The starting design is a 63-residue, three-helix minibinder aimed at small ribosomal subunit protein bS6m from Ogataea.

Starting design: QSEEMKEMLRYAEKLEELLESGESEREFRRVADEMERRFPGNGDVRRLLRIARLLWRLYYGPQ

Target: MLYELAAIARVANPLAAHVEAKELATTLGKMIIRNNGVVREVIGLGLKPLPKIFKKAGERHFQGSHFVILFDSSSAVQREILRSLKNDPRVIRSFLTKVDDSKNYNAGSSVTRAIKAIKEHGYEKSIPL

A model of the two together, with the target as the first chain:
Amino acid sequence: MLYELAAIARVANPLAAHVEAKELATTLGKMIIRNNGVVREVIGLGLKPLPKIFKKAGERHFQGSHFVILFDSSSAVQREILRSLKNDPRVIRSFLTKVDDSKNYNAGSSVTRAIKAIKEHGYEKSIPL
Amino acid sequence: QSEEMKEMLRYAEKLEELLESGESEREFRRVADEMERRFPGNGDVRRLLRIARLLWRLYYGPQ
């Protein structure tokens, strides 16, 4: 089954905003592969201000590093992944959904590049990757 | 083609504003559904809307 996970990683150092997100994405990728899953794409959306202060593990966050992972796994493996993220103090927020294969999703494209291209015709700066 | 791209960017900007404010899920859904109808079969729009809907749930959905 194809799943899509979005997450917000905390940022301890704004000058190294991708470090905790990369560590999380790497750990998730290893969990997926170890459990006979496939990682199709990892999409870094970058450091963004949050729309409000989010609280997690006794800390307040006003920004976070966003990423998306598209992967195949059993439903049991995806539930364990989501549970692990919900208990991880580095993860401010996480959300997982099942991707409907009838929509002919193609995981080979760079979603970040597509979003950047659309935004550049309306904005000078886009979210760095 | 250029005018279509400008129209797509207006929708994307509106969705971003709604994502940042969180004021109206109804308006967010309305704008997203309208964009999907206006640009059927556009792969970039489909991916953008998927991400935008994920971000809405990530920011304002149940924890």

The binder's third helix lies across the target's strands. Binder L58 nestles against target A6, A7, I8 and R93 to F95, binder Y59 meets target I8, P51, F54 and H66, and binder R50 forms a salt bridge with target E4. All structures and effects on binding here are computed, not measured. Each round alters the best design so far, called the reference, and is judged against it.

## Round 1

Does E20H/R46E gain or lose affinity?

Result: It gains predicted affinity and becomes the reference. In the binder's first helix, H20 rests on target P49, whereas E20 only grazed target P51. Binder position 46 makes no lasting contact either way. The binder shifts, and its R47 gains a salt bridge to target E41. Either change could be responsible.

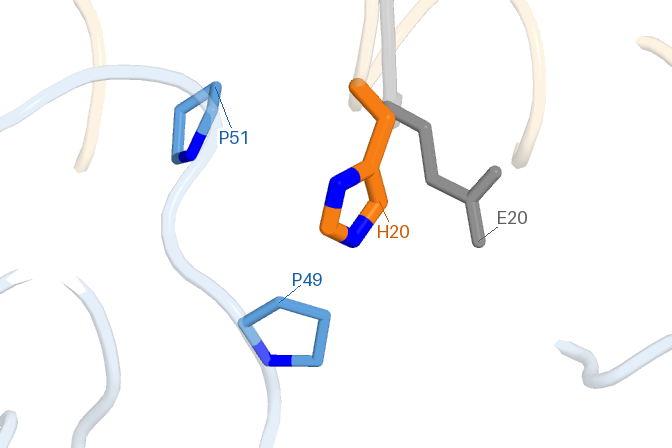
E20H near target P49 and P51, with the old side chain gray, the new one orange and target residues blue. Only one of the repeated predictions is pictured each time, with dashes for its possible hydrogen bonds; the discussion ignores those that don't recur across predictions.

## Round 2

Before ordering E13K/E17R/L55E/L58F, should we expect it to hurt binding?

Result: Yes, predicted binding suffers badly, and no reliable placement emerges. Phenylalanine may be too bulky for the site of binder L58, and E55 puts a charge where leucine brushed target L45. Binder positions 13 and 17 had no stable contacts to lose.

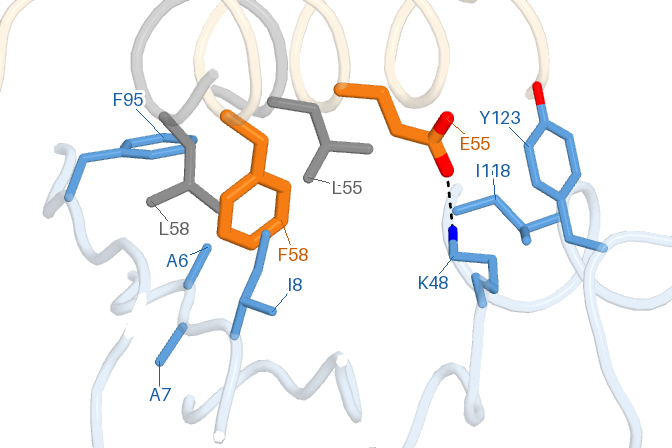
L58F and L55E, with target A6, A7, I8 and F95.

## Round 3

Would E13L/E16A/R50E/I51R be a step backward?

Result: No, the prediction is more like standing still, so the reference stays. Binder position 50 loses its hydrogen bond to target Y105, and position 51 trades packing on target L45 for a like charge near target K48. New hydrogen bonds from the shifted binder's tail to target R93 and S94 may compensate.

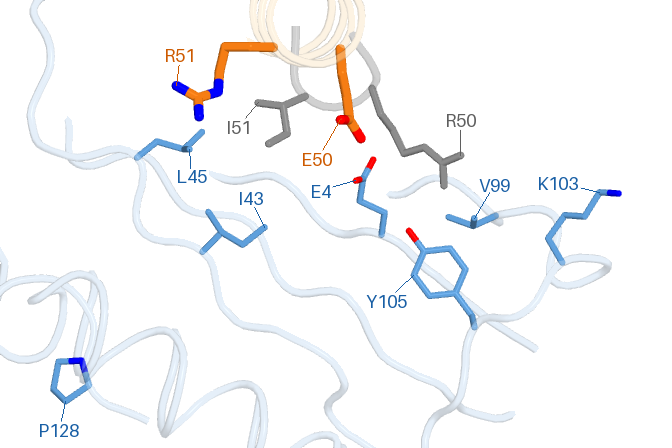
I51R and R50E, with target E4, I43, L45 and Y105.

## Round 4

Does E13A/E16D/L19E/Y60F improve binding?

Result: No, it is a predicted regression. The binder moves, and its shorter D16 loses the contact E16 had with target P128, while its F60 still lies on target P51. The lost packing may matter, but no change is tested alone.

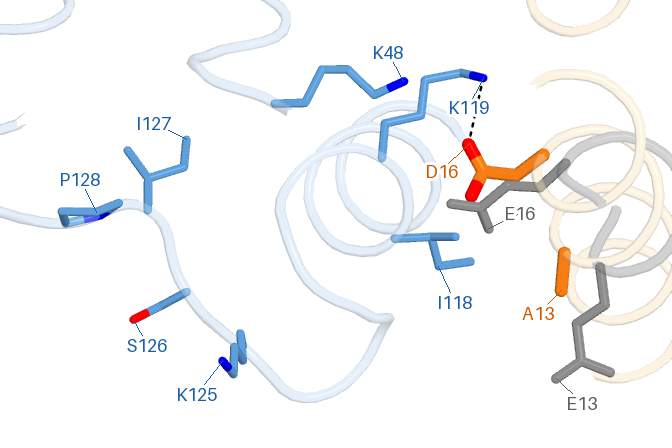
E16D and E13A, with target K48, I118 and P128.

## Round 5

Is L9F/H20F/R50L/I51F going to bind worse?

Result: Yes, worse in the prediction. All the new hydrophobic side chains find target surface, but the binder shifts, losing the hydrogen bond from its R50 to target Y105 and the salt bridge from its R47 to target E41. The nonpolar contacts apparently fail to make up the difference.

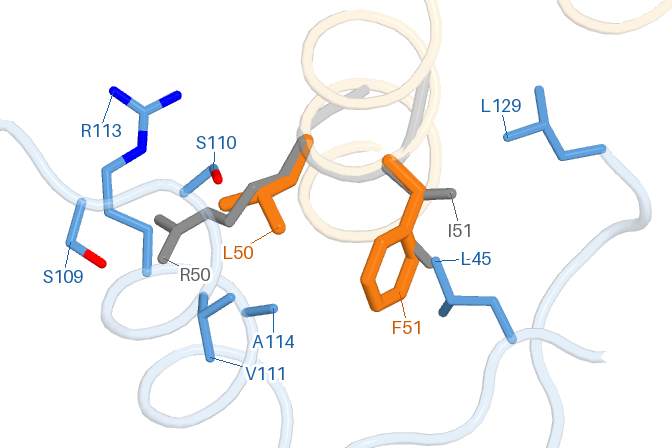
R50L and I51F near target L45, S110, R113 and A114, with the old binder laid onto the new pose.

## Round 6

How does L19F/Y59L look for binding?

Result: Very poor; predicted binding deteriorates sharply, with no convincing bound arrangement. Binder L19 was peripheral, so suspicion falls on position 59. Leucine lacks both the ring that tyrosine laid among target I8, P51 and F54 and a hydroxyl to offer target H66.

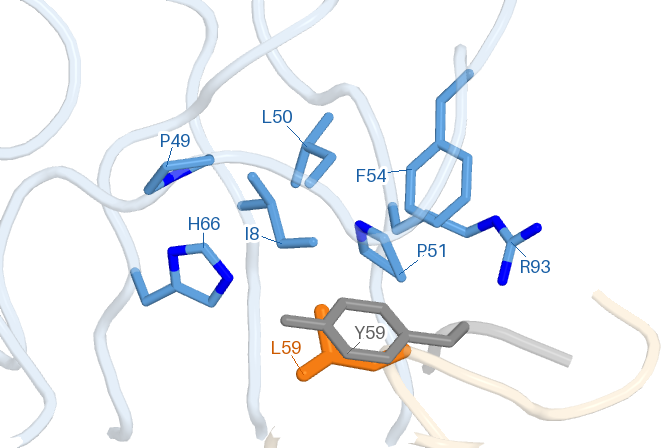
Y59L, with target I8, P51, F54 and H66.

## Round 7

Does R47E/Q63F gain or lose affinity?

Result: It loses a great deal of predicted affinity. Reversing the charge at binder position 47 breaks the salt bridge to target E41, which would tend to repel glutamate. In the binder's tail, F63 still touches target R93 but loses glutamine's hydrogen bond to it. Both losses may contribute.

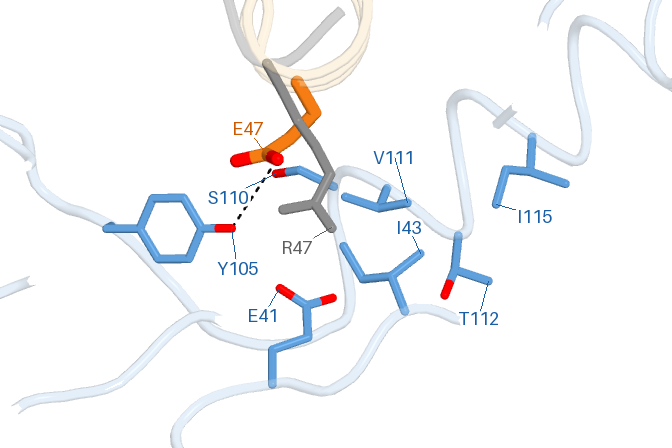
R47E, with target E41, I43, S110 and V111.

## Round 8

Before H20E/V31T/G43E/D44A goes on an order sheet, does it hurt binding?

Result: Yes, modelled binding suffers. Restoring binder E20 gives up the packing on target P49, the pose shifts, and the salt bridge to target E41 disappears. The other changed positions had little or no target contact, so this hints that H20 helped in round 1.

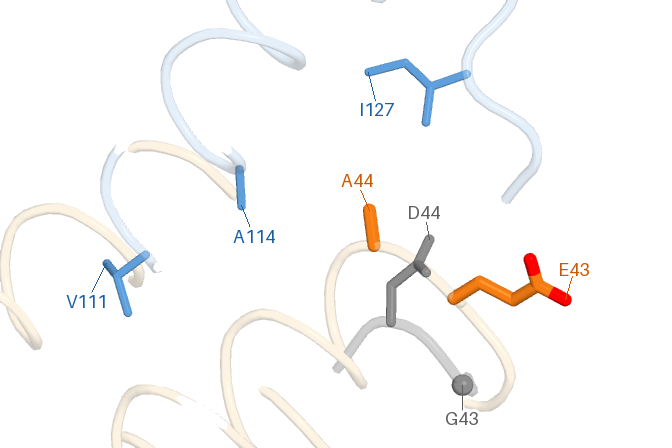
D44A and G43E, with target V111, A114 and I127.

## Round 9

Would R50L/L58R be a step backward?

Result: Yes, predicted binding worsens greatly, and the binder cannot be placed with confidence. A long, charged arginine probably fits badly where binder L58 sat among target A6, I8 and F95. R50L also removes the side chain that hydrogen-bonded to target Y105.

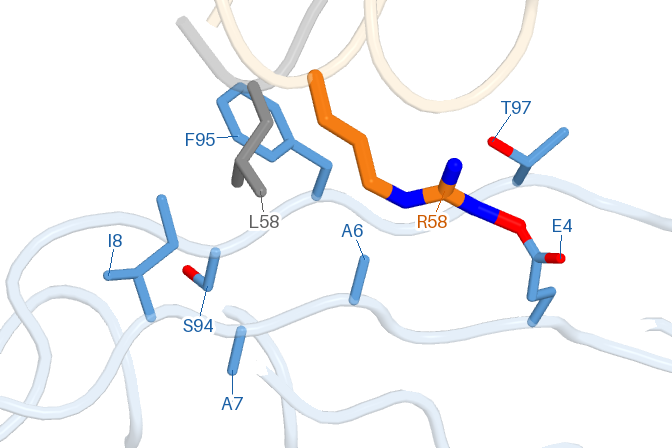
L58R, with target A6, A7, I8 and F95.

## Round 10

Does R47K/G61I represent an improvement?

Result: Yes, a predicted improvement, and both changes carry forward. Binder K47 keeps the salt bridge to target E41. In the binder's tail, where G61 had no lasting contact, I61 leans on target F95 and makes a backbone hydrogen bond to target R93. Binder Q63 also bonds to the backbone of target S94, so a better anchored tail is a plausible explanation.

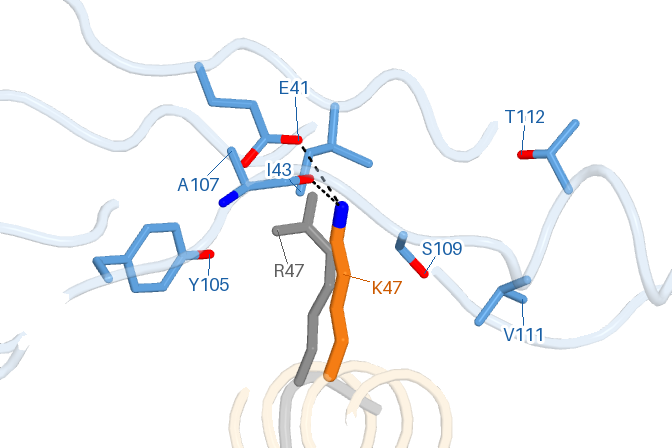
R47K, with target E41 and I43.

## Round 11

Is R50K/I61Y going to bind worse?

Result: Yes, it is predicted to. Binder K50 keeps the salt bridge that R50 now makes with target E4, but loses arginine's packing on target E4 and V99. Binder Y61 preserves isoleucine's contacts. Elsewhere the third helix loses contacts with target E41, L45 and F95, suggesting a looser fit.

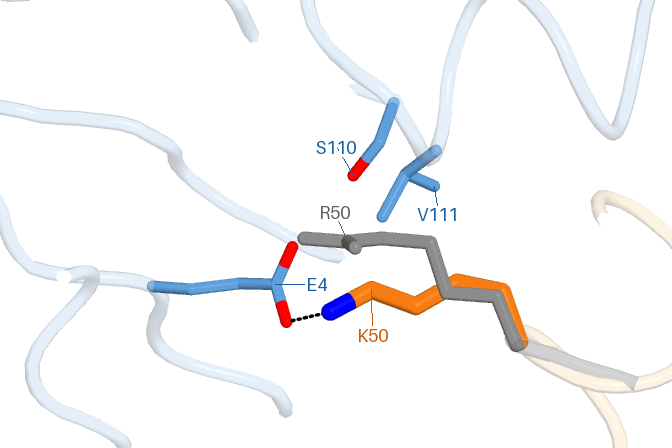
R50K near target E4, S110 and V111, with the old binder laid onto the new pose.

## Round 12

How does K47L/L55Q/R57V/L58F look for binding?

Result: Very poor; computed binding falls steeply, leaving no trustworthy pose. The binder loses the charge that paired with target E41 and turns polar where it met target L45. L58F recurs from round 2, again suggesting crowding, though again in company.

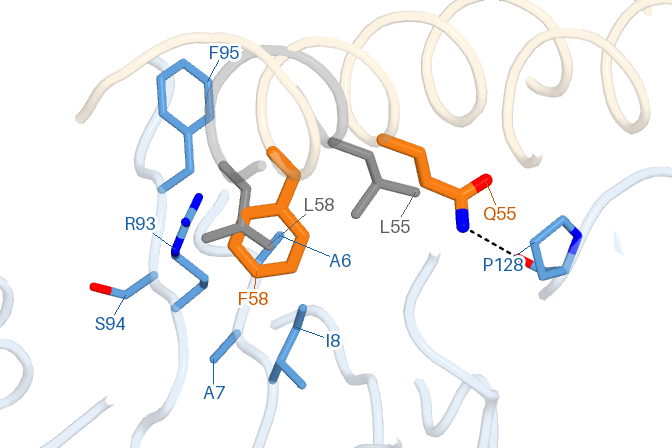
L58F and L55Q, with target A6, I8, R93 and F95.

## Round 13

Does E16D/L58I gain or lose affinity?

Result: It loses heavily in predicted affinity. The contacts do not explain this, since binder I58 keeps all of leucine's partners and position 16 only skims the target before and after. Isoleucine's branching near the backbone may suit the helix or the site less well, but E16D also featured in round 4's setback.

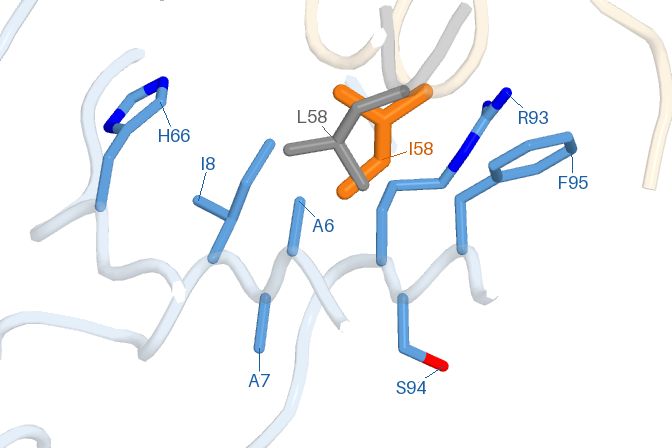
L58I, with target A6, I8, R93 and F95.

## Round 14

Before ordering E13A/D44L/L48I/R57K, should we expect it to hurt binding?

Result: No, it is predicted to help, and it becomes the reference. Binder L44 gives up aspartate's hydrogen bonds to target S109 and V111, while position 48 moves from target I127 to P128 and L129. Binder L9, E16 and K47 also settle against this hydrophobic end of the target, which may explain the gain. Binder K57 keeps arginine's contact with target F95, and binder A13 stays off the interface.

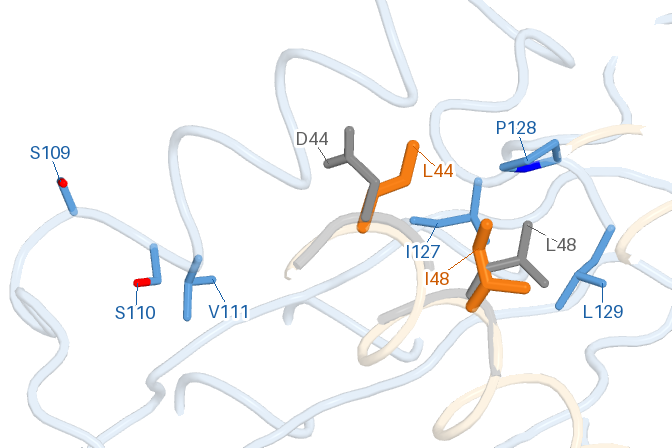
D44L and L48I, with target S109, V111, I127, P128 and L129.

## Round 15

Would I48V/L54V be a step backward?

Result: Yes, predicted binding worsens. Binder V48 no longer holds target P128 and L129, and binder V54 merely brushes target E4, A6 and V68, losing F95 altogether. Valine seems too short at one or both positions.

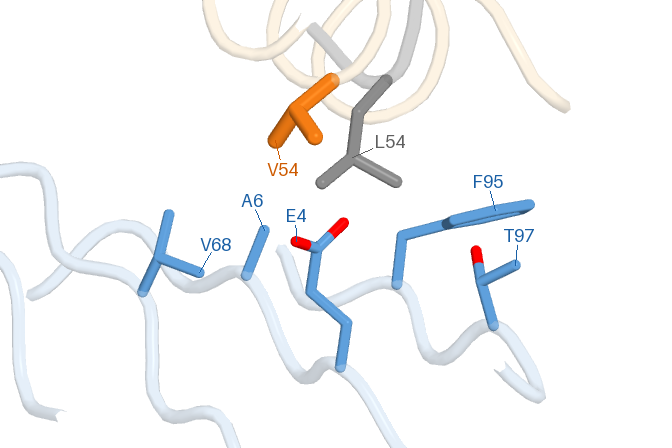
L54V, with target E4, A6, V68 and F95.

## Round 16

Does K57R/Q63R improve binding?

Result: No, the prediction is a regression. Binder position 57 touches target F95 either way. Binder R63, however, forfeits glutamine's hydrogen bonds to target K86 and S94 and brings a positive charge close to that lysine, making it the likelier cause.

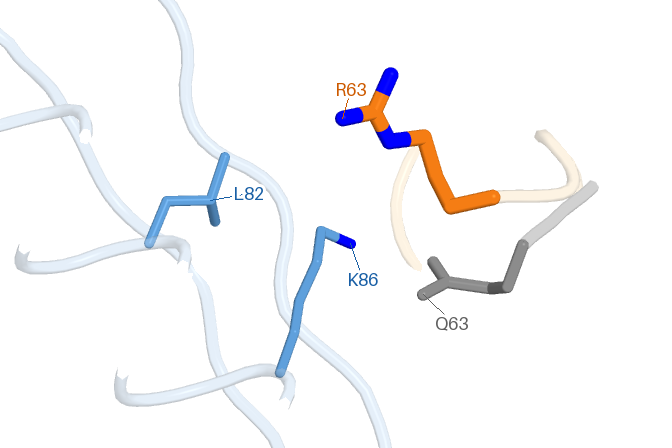
Q63R near target L82 and K86, with the old binder laid onto the new pose.

## Round 17

Is L15N/R50M/Y60P/Q63M going to bind worse?

Result: Yes, far worse by prediction, with no dependable pose. Methionine can replace neither binder R50's salt bridge to target E4 nor binder Q63's hydrogen bonds. Proline may also distort the end of the helix, where binder Y60 rested on target P51.

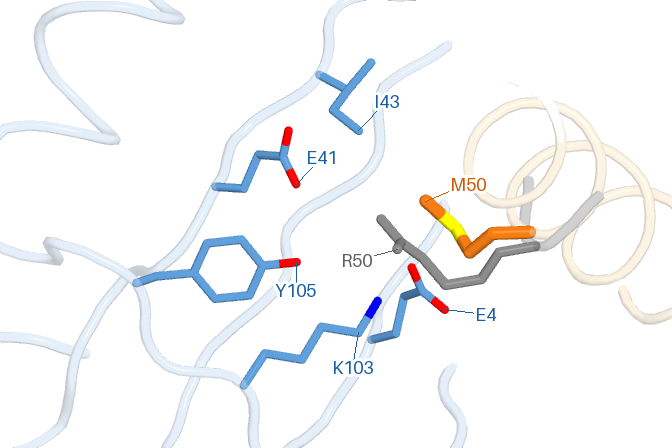
R50M near target E4, E41 and Y105, with the variant laid onto the earlier design's pose.

## Round 18

How does A12G/I51K look for binding?

Result: Poor; predicted binding deteriorates. Binder I51 was tucked among target I43, L45, I127 and L129. Of these, lysine retains only L129, and although it hydrogen-bonds to that backbone, its charge lies near target K48. Binder G12 also loosens the contact with target P128 and may weaken the first helix.

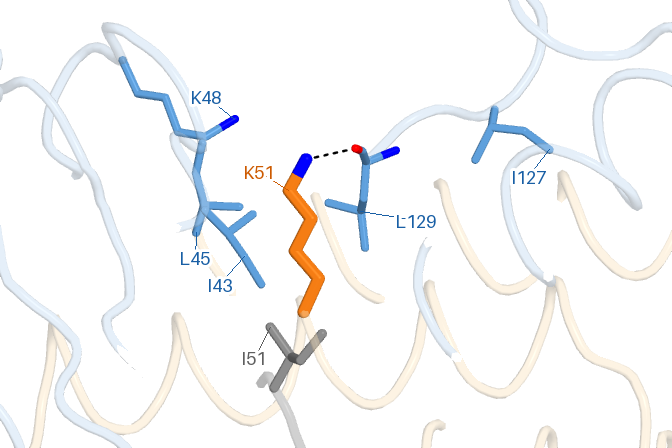
I51K, with target I43, L45, K48, I127 and L129.

## What this target wants

The best design comes from round 14 and is predicted to bind far better than the start, with a confidently modelled interface. It carries E13A/E20H/D44L/R46E/R47K/L48I/R57K/G61I.

Final design: QSEEMKEMLRYAAKLEELLHSGESEREFRRVADEMERRFPGNGLVEKILRIARLLWKLYYIPQ

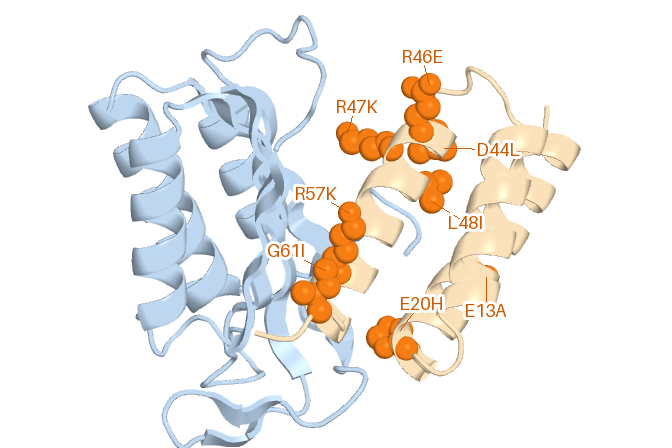
The final complex, with the target pale blue, the binder pale orange and side chains that differ from the start as orange spheres.

Because changes come in groups, preferences at single positions are inferences. The predictions favor a third helix that presents L54, L58 and Y59 to the target's strands and nearby P51. They also favor isoleucine at binder positions 48 and 51, against the target's hydrophobic end, and binder H20 beside target P49.

Around that core, they favor a positive charge at binder position 47 facing target E41, and arginine at 50 facing target E4. The binder's tail does best with I61 on target F95 and a neutral, hydrogen-bonding Q63 near target K86 and S94.

The predictions argue most strongly against replacing binder L58, even with isoleucine, replacing Y59, or removing the positive charge at 47. They also disfavor shortening 48 and 54 together, and placing positive charges near target K86 or K48, although round 3 suggests that a charge near K48 and the loss of binder R50 can be offset elsewhere.